Student: The target is dihydrofolate reductase from Bacteroidales, the enzyme that reduces dihydrofolate to tetrahydrofolate, and this chain may be one domain of it. Its sequence is MKISIIVAMAENGAIGFRNQLLYHIPEDLKRFKALTIGHTVVMGRNTYLSLPNGALPQRRNIVLSRTIKNITGCDVYVSLEEALHSCSEGEEVFIIGGEKVYRQAIPMVQRIYLTLIKRAPLQADAFFPKISIQQWDMSIKEERDGYSFIQYDRK
The binder is an 82-residue minibinder, and it starts as MSEAAELARAFFRAFEAKYGSKINPEARKRSKELYEEDLKALEEGEDPEAILNLFALALMAFGDDPELDEIFDRLKKVIESN

Modelled complex:
Amino acid sequence: MKISIIVAMAENGAIGFRNQLLYHIPEDLKRFKALTIGHTVVMGRNTYLSLPNGALPQRRNIVLSRTIKNITGCDVYVSLEEALHSCSEGEEVFIIGGEKVYRQAIPMVQRIYLTLIKRAPLQADAFFPKISIQQWDMSIKEERDGYSFIQYDRK
Amino acid sequence: MSEAAELARAFFRAFEAKYGSKINPEARKRSKELYEEDLKALEEGEDPEAILNLFALALMAFGDDPELDEIFDRLKKVIESN
């Protein structure tokens, strides 16, 4: 089993404000779908509640919650550990947010698919932990105007 | 009717026509209610980013649709130029 993070963030680590995306980049939205389709995605309760159309189609949706028991189109677990135990050994599992889930997942993740946005937001209330070059190799970097797609692999 | 509101209606109409039947009925109803709230906010000049977020999440879920992509890009430009 391979555990990966997919995240879009500003240079200061900002990833969200009031449960909304900070940036709306069409190429990034397509990239997210292309990477995650056919795979398992894991998210926190607030990230799930932010999805206006419910579970993401053509992906196994796992939601972490201690309070919600059942969600149509999703598997619900109380912890990240339990959720990961439900996954097959040969699959890639994508952690898609929010901040608490990213923090819990980082010690066990092999790859980070990062969209780095070269513009600080005016306001943010959710942040991604610092990515240390001591622990991560940058294996791919694709420059765009105002953002970059970066792949980090754990050393 | 503002250009932004016309583009938002065009997006939602096209999205519903293509993907509406592929959404769980309860989620589809909630999505329409959010759209109506966000469109009203856009028309009143209050919180125009809300409808961009709603449509971005739709593209993240269903995406790679040239018609929806074009409408989204135009809407984003109109909203951000104000």
Where on the target does it sit?

Tutor: On a surface built from helices and loops. One part holds the target's N19, Q20, L21 and H24, next to a helix with P26, L29, K30, F32 and K33. The other runs from Y48 through S50, P52, N53 and P57 to R59, with T72 nearby. So the binder meets greasy patches, basic lysines and exposed backbone. Most of its contacts come from its helix 3, with help from helices 1, 2 and 4. Keep in mind that nobody has made or tested any of these binders: the structures and the binding effects are all computed. I call the best design so far the parent, and a variant replaces it only if it is predicted to be better.

Student: I'd welcome your opinion on the first step, M60→F + D64→E. Does it push the binder's affinity up or down?

Tutor: Down, and by a lot, according to the predictions, so the parent stays. In the parent, the binder's M60, on helix 3, lies against the target's L29 and F32, while D64, in the loop after it, only grazes K30. With both mutations the model no longer settles on a clear pose. Perhaps a stiff ring suits that greasy spot less well than flexible methionine, but the two mutations are not separated.

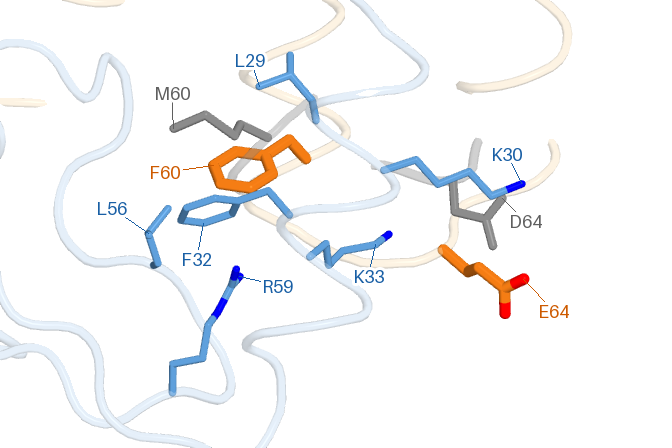
Close-up of M60→F + D64→E, old side chains gray and new ones orange, near the target's L29, K30 and F32 in blue. Here and below, any dashes link polar atoms that lie close in one sampled model; the text follows the consensus of the predictions, so the two can differ.

Student: True or false: M60→Y + D64→E binds the target less tightly than the parent does.

Tutor: True, it is predicted to bind far less tightly, and the parent is unchanged. The same M60 contacts with the target's L29 and F32 are at stake, and again no clear pose emerges. Tyrosine is another rigid ring, so the same tentative explanation fits. D64→E is present both times, so it can't be cleared of blame.

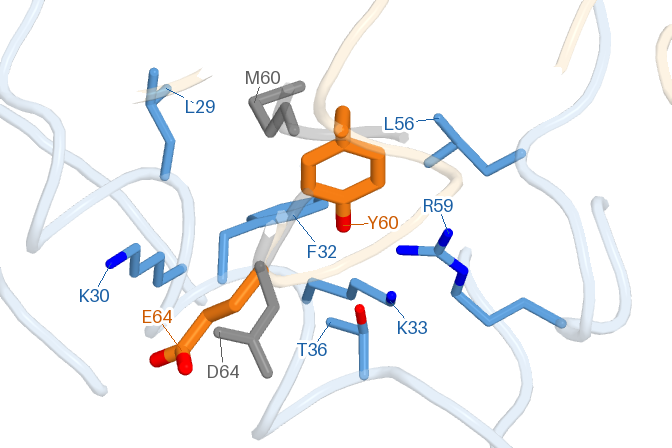
Close-up of M60→Y + D64→E laid onto the parent's pose, with the target's L29, K30 and F32 among the residues drawn.

Student: True or false: compared with the parent, A61→G + F62→L changes binding very little.

Tutor: False; binding is predicted to deteriorate badly, and neither mutation is kept. Both residues are on helix 3 of the binder. The backbone of A61 hydrogen-bonds to the target's R59, and that of F62 to K33, while the ring of F62 rests on N53 and P57. The variant has no pose the model trusts. Losing the aromatic ring may matter, though glycine could also loosen the helix here.

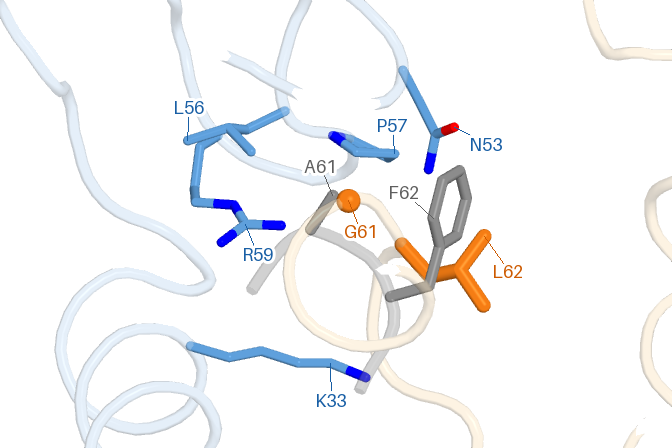
Close-up of A61→G + F62→L, with the target's K33, N53, P57 and R59 among the residues drawn.

Student: How would you characterise the impact of E49→N + A56→Q + G63→W on the bound state?

Tutor: It is strongly destabilised, the model suggests, and the parent stands. On the binder, E49 has only slight contact with the target's H24. A56 nestles against H24 and L29, and the backbone of G63 hydrogen-bonds to K33. The placement becomes uncertain once all three change. Two small residues become much larger, so crowding is a fair guess, but nothing here says which one does the harm.

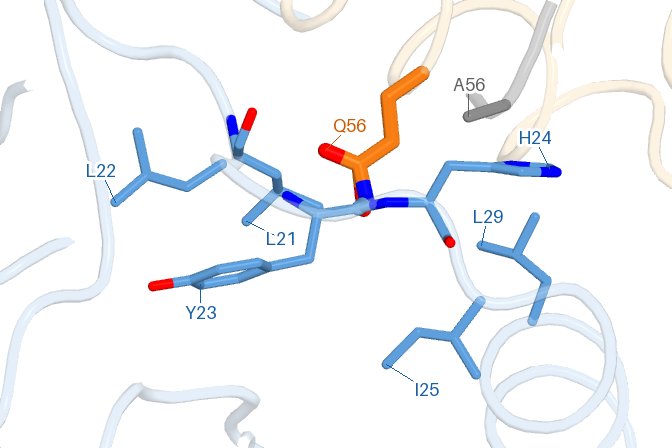
Close-up of A56→Q, with the target's H24 and L29 among the residues drawn.

Student: Would I23→V + R30→A push the affinity up or down?

Tutor: Down, with a large predicted loss, so both are dropped. The binder's I23, in the loop before helix 2, packs against the target's N53. R30, on helix 2, uses its side chain to hydrogen-bond to the backbone of L51. The variant gives no reliable pose. Alanine cannot make that side-chain hydrogen bond, which may be part of the cost, although the slightly smaller valine arrives with it.

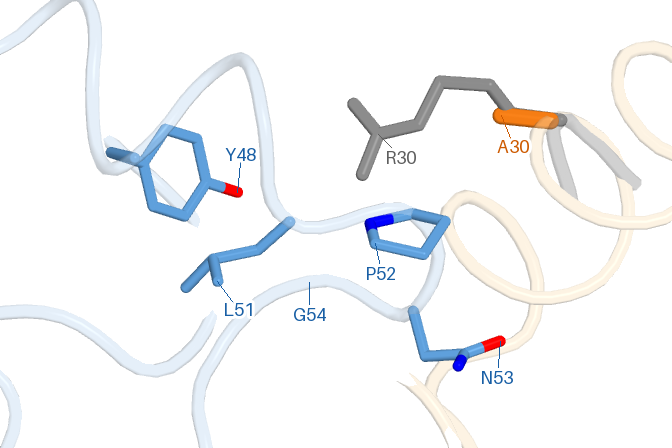
Close-up of R30→A laid onto the parent's pose, with the target's L51, P52 and N53 among the residues drawn.

Student: True or false: the N24→D + F62→L variant binds less tightly than the parent.

Tutor: True, and the predicted drop is large; the parent carries on. N24 is a loop residue of the binder touching the target's T72, and F62 makes the contacts with K33, N53 and P57 we have already met. Once more the model can't place the complex with confidence. F62→L now fails in two different pairings, which hints that leucine is a poor stand-in for the ring, but N24→D can't be judged from this.

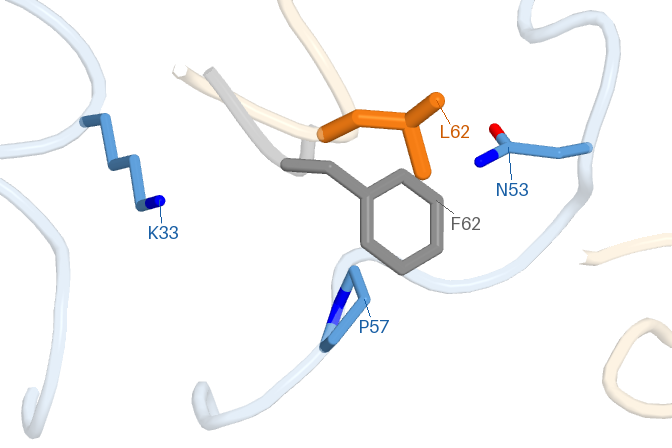
Close-up of F62→L, near the target's K33, N53 and P57.

Student: True or false: S31→A + L54→Y changes binding to the target very little.

Tutor: True, as far as the predictions can tell; the two rank about the same, and the parent is kept. On helix 2, the binder's S31 gives up its hydrogen bond to the target's N53, though A31 still packs there. On helix 3, Y54 covers P52 just as L54 does. The binder's A27 also loses its contact with N53. Perhaps the lost hydrogen bond is worth little, or the tyrosine makes up for it.

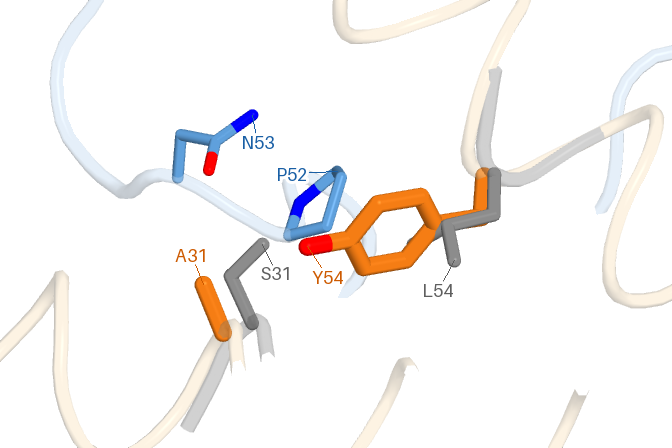
Close-up of S31→A + L54→Y, near the target's P52 and N53.

Student: How would you characterise the impact of F62→Y + D73→E on the bound state?

Tutor: It is stabilised, by prediction, so Y62 and E73 go into the new parent. Y62 keeps all that F62 has: the backbone hydrogen bond to the target's K33 and the packing on N53 and P57. On helix 4, D73 scarcely meets P26, whereas E73 packs against it. Glutamate's extra length probably explains that new contact, but the gain belongs to the pair.

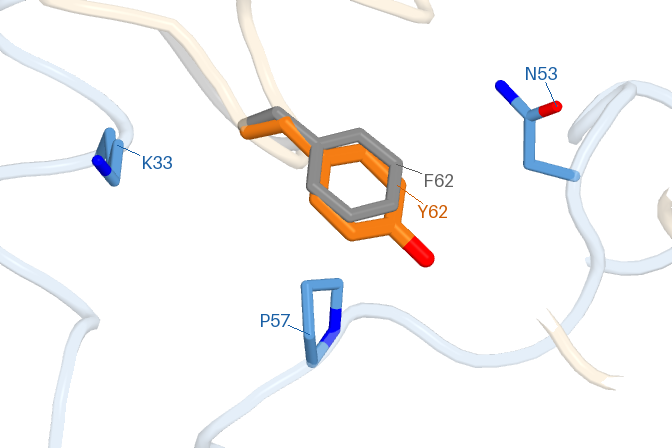
Close-up of F62→Y, near the target's K33, N53 and P57.

Student: From this new parent, does M60→N + E73→D push the affinity up or down?

Tutor: Down, and steeply, in the model's estimate; the parent keeps M60 and E73. M60 still packs on the target's L29 and F32, and its backbone now hydrogen-bonds to R59. E73 packs on P26. The variant has no dependable pose. D73 was present in the starting design, which did have one, so short, polar N60 beside greasy neighbours is the likelier culprit.

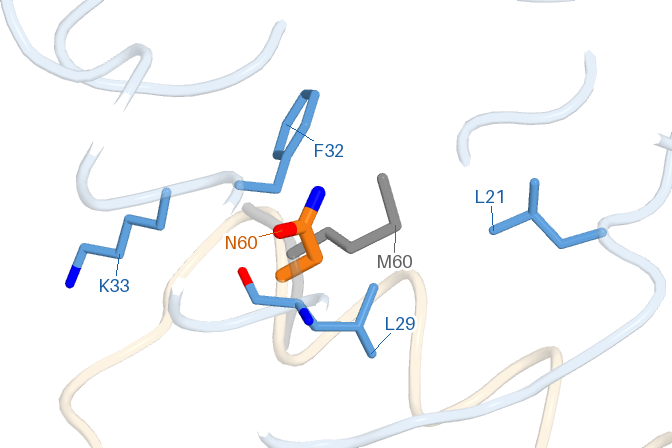
Close-up of M60→N, near the target's L21, L29, F32 and K33.

Student: True or false: L59→A + Y62→N binds less tightly than the parent.

Tutor: True, with a large predicted loss, and the parent is untouched. The binder's L59 packs on the target's L29, while Y62 holds K33 through its backbone and covers N53 and P57. The predicted pose falls apart. Both mutations strip away greasy surface, a plausible cause, but they can't be told apart.

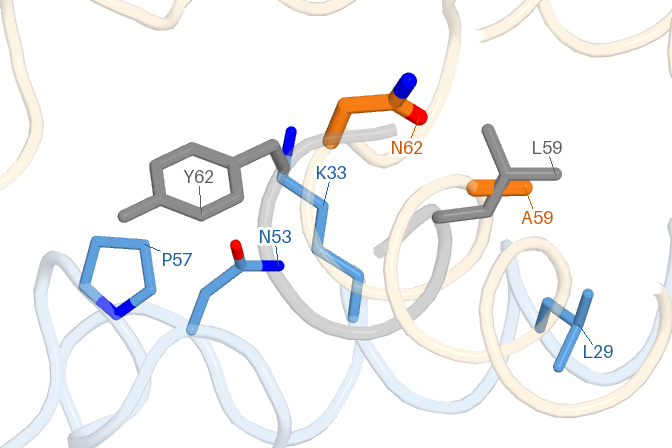
Close-up of L59→A + Y62→N laid onto the parent's pose, near the target's L29, K33, N53 and P57.

Student: True or false: E49→N + L57→K changes binding very little.

Tutor: False; binding is predicted to improve, and N49 and K57 join the parent. The binder's L57, on helix 3, packs on the target's L21 and P52. K57 keeps both contacts, adds packing on S50, and hydrogen-bonds to S50 and to the backbone of N19 and S50. N49 still only brushes H24, as E49 does. The binder's N53 also gains contacts with L21 and H24. Lysine is long and polar, which likely suits this mix of greasy and polar surface.

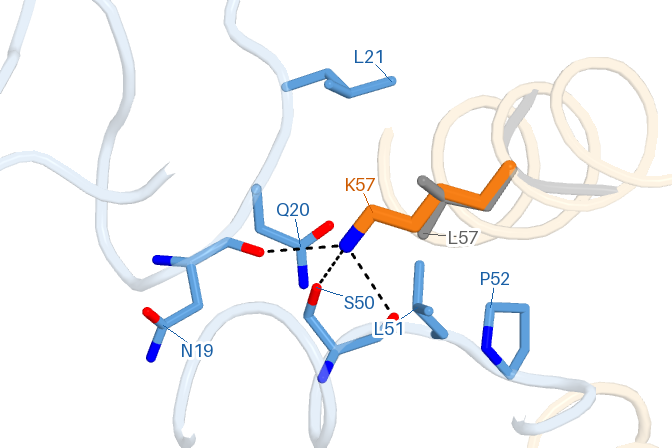
Close-up of L57→K, with the target's N19, L21, S50 and P52 among the residues drawn.

Student: How would you characterise the impact of F15→L + I23→L + M60→F?

Tutor: The bound state is heavily destabilised in the predictions, and all three are discarded. The binder's F15, on helix 1, and I23 both pack on the target's N53; M60 now touches L21 as well as L29 and F32. The model finds no convincing pose. M60→F fails here without D64→E, which fits the idea that a ring is unwelcome at 60, but F15→L and I23→L muddy the picture.

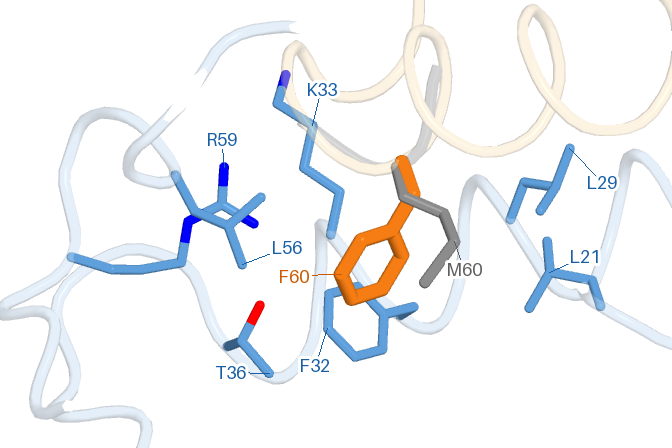
Close-up of M60→F laid onto the parent's pose, with the target's L21, L29 and F32 among the residues drawn.

Student: Does N24→E + N53→D push the affinity up or down?

Tutor: Up, the predictions say, so the parent now carries E24 and D53. E24 packs on the target's T72 just as N24 does. On helix 3, D53 loses a hydrogen bond to Q20 and the packing on L21, but keeps its hydrogen bonds to H24 and to the backbone of L21. A negative charge may suit H24, since histidine can carry a positive one. How much each mutation contributes is unknown.

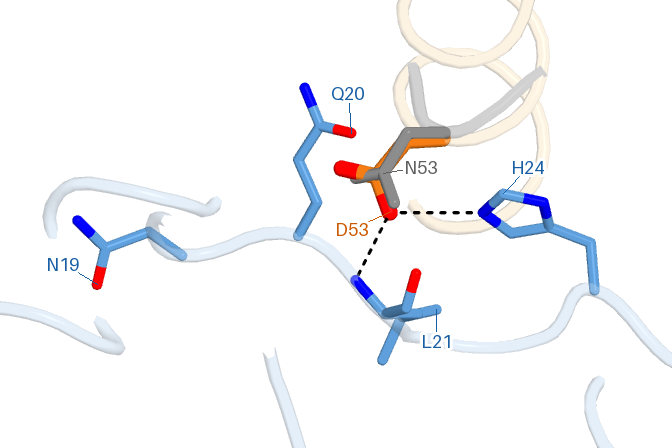
Close-up of N53→D, near the target's N19, Q20, L21 and H24.

Student: True or false: G63→T + E73→R binds less tightly than the parent.

Tutor: True, and the model expects a large loss; G63 and E73 stay. The binder's G63 gives a backbone hydrogen bond to the target's K33, but T63 hardly meets that lysine. R73 has no lasting contact in place of E73's packing on P26. Perhaps a side chain at 63 gets in the way of the backbone contact, but both losses occur together.

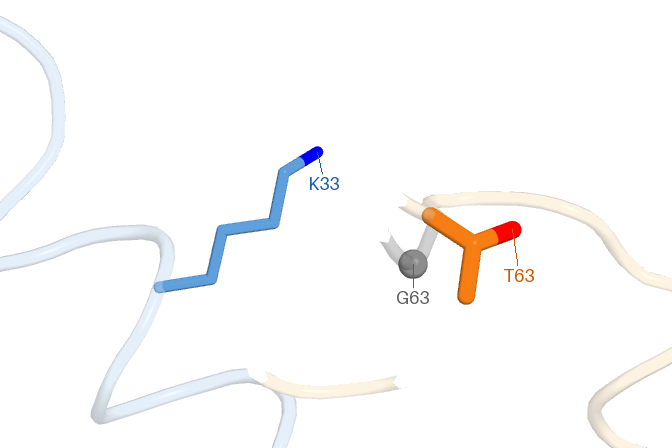
Close-up of G63→T, near the target's K33.

Student: True or false: K57→L + I71→L changes binding very little.

Tutor: False; binding is predicted to deteriorate sharply, and K57 remains in the parent. L57 still packs on the target's L21 and P52, but the contact with S50 and the hydrogen bonds to the backbone of N19 and S50 are gone. The binder's residue 71 has no steady target contact before or after, so the loss points to 57. Leucine's side chain cannot hydrogen-bond, which probably explains it.

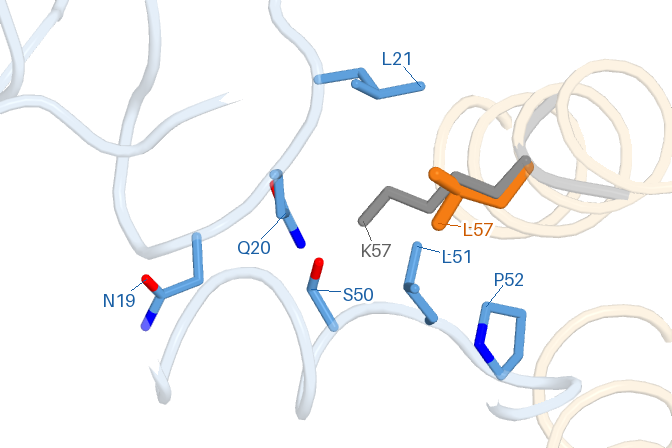
Close-up of K57→L, with the target's N19, L21, S50 and P52 among the residues drawn.

Student: How would you characterise the impact of Y62→D + K76→T?

Tutor: Strongly destabilising, on the computed evidence, so neither is adopted. In this parent the binder's Y62 packs on the target's P57, and K76, on helix 4, packs on H24 and P26. D62 and T76 keep only faint contacts. D53 and A61 pick up new ones, with H24 and P57, but L34 loses P52 and K57 loses L21 and the backbone of S50. Small, charged aspartate is likely a poor cover for a proline, though K76→T may share the blame.

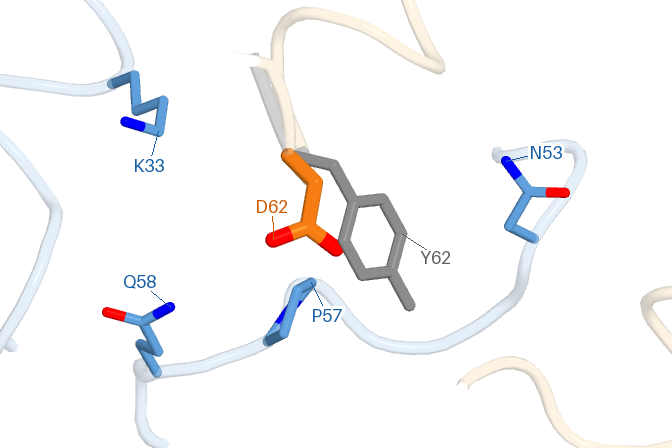
Close-up of Y62→D, with the target's K33, N53 and P57 among the residues drawn.

Student: Does K57→E + F72→Y push the affinity up or down?

Tutor: Far down, if the model is right, and the parent holds. K57 of the binder has its hydrogen bonds to the backbone of the target's N19 and S50, and F72, on helix 4, packs on H24, P26 and L29. The variant's pose can't be trusted. Reversing the charge at 57 is a reasonable suspect, but F72→Y adds a polar group in greasy surroundings at the same time.

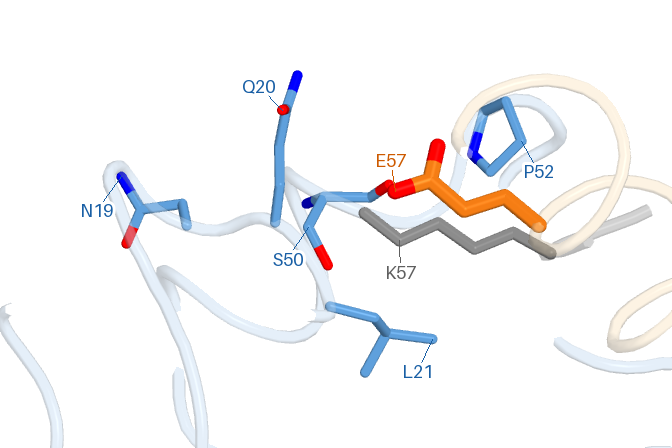
Close-up of K57→E, with the target's N19, L21, S50 and P52 among the residues drawn.

Student: True or false: L54→D + A58→T + A61→G binds less tightly than the parent.

Tutor: False; it is predicted to bind more tightly, and all three mutations are carried forward. All sit on helix 3 of the binder. D54 still packs on the target's P52, and the backbone of G61 still hydrogen-bonds to R59. T58 packs on N53 and hydrogen-bonds to it, where A58 only skims it. Against that, A27 loses N53 and K57 loses the backbone of S50. Threonine's added hydroxyl may account for the new hydrogen bond, but the improvement belongs to the trio.

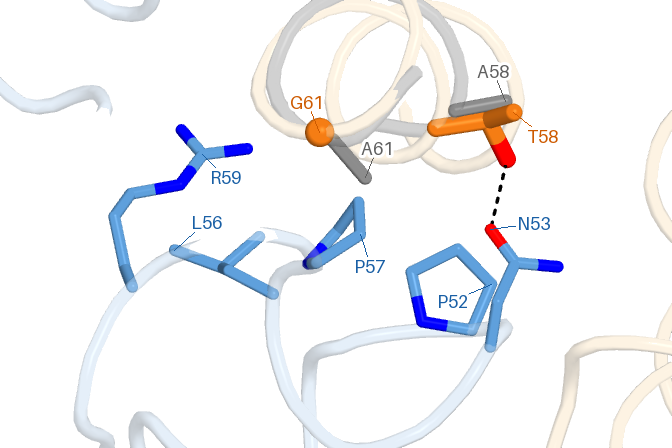
Close-up of A58→T + A61→G, with the target's N53, P57 and R59 among the residues drawn.

Student: True or false: A56→I + K57→S changes binding very little.

Tutor: False; a large deterioration is predicted, and the parent keeps A56 and K57. I56 still packs on the target's H24 and L29. S57 keeps P52 but loses L21, S50 and the hydrogen bond to the backbone of N19. Elsewhere in the binder, D53 loses the backbone of L21, D69 its packing on K30, and F72 its contact with L29. Serine is polar but probably too short, though bulkier I56 may also disturb the fit.

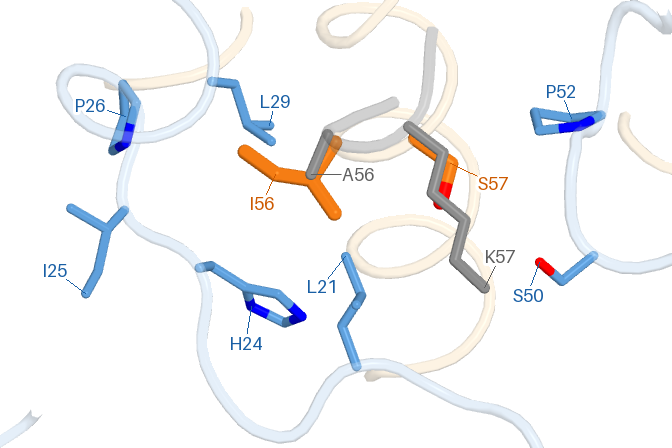
Close-up of A56→I + K57→S, with the target's L21, H24, L29, S50 and P52 among the residues drawn.

Student: So which design comes out best?

Tutor: The parent from the L54→D + A58→T + A61→G step. It also carries N24→E, E49→N, N53→D, L57→K, F62→Y and D73→E, and it is predicted to bind far better than the starting design. Its full sequence is MSEAAELARAFFRAFEAKYGSKIEPEARKRSKELYEEDLKALEEGEDPNAILDDFAKTLMGYGDDPELDEIFERLKKVIESN

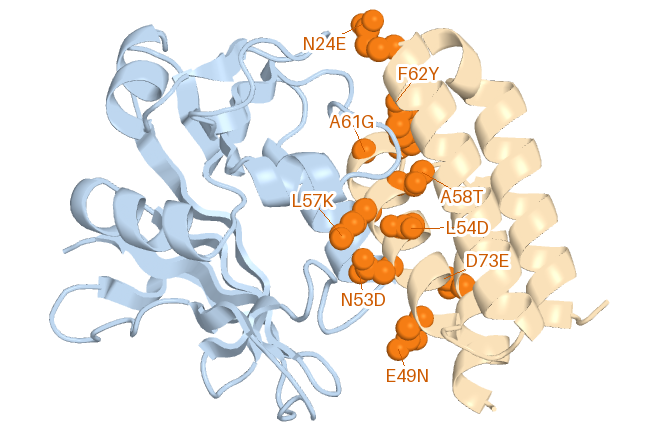
The whole final complex, target pale blue and binder pale orange, with the side chains that differ from the start shown as orange spheres.

Student: What does this target want from a binder?

Tutor: The clearest lesson is at binder position 57, beside the target's N19, L21, S50 and P52. The predictions favor lysine, which is long, polar and positively charged. Leucine, glutamate and serine all fare far worse there, and the leucine case is the cleanest because its partner mutation touches nothing.

At 62, near K33 and P57, they favor an aromatic residue: tyrosine is in the best design, while leucine, asparagine and aspartate appear only in losing variants. At 60, against L29 and F32, keep methionine, since phenylalanine, tyrosine and asparagine all come with large losses. Keep 56 small and 63 glycine, so that 56 fits by H24 and L29 and the backbone at 63 can reach K33. These mutations always come in company, so the evidence is suggestive rather than clean.

Acidic residues look useful at 53, by H24, and at 69, which forms a salt bridge with K30 but is never varied. Glutamate at 24 and 73 belongs to winning pairs. Greasy residues at 15, 23, 59 and 72 are best left alone, as every change there sits in a losing variant. Positions 54 and 61 seem more forgiving, and threonine at 58 adds a contact with N53. Above all, avoid trading K57 for something short, greasy or acidic, losing the ring at 62, or crowding 56 and 63.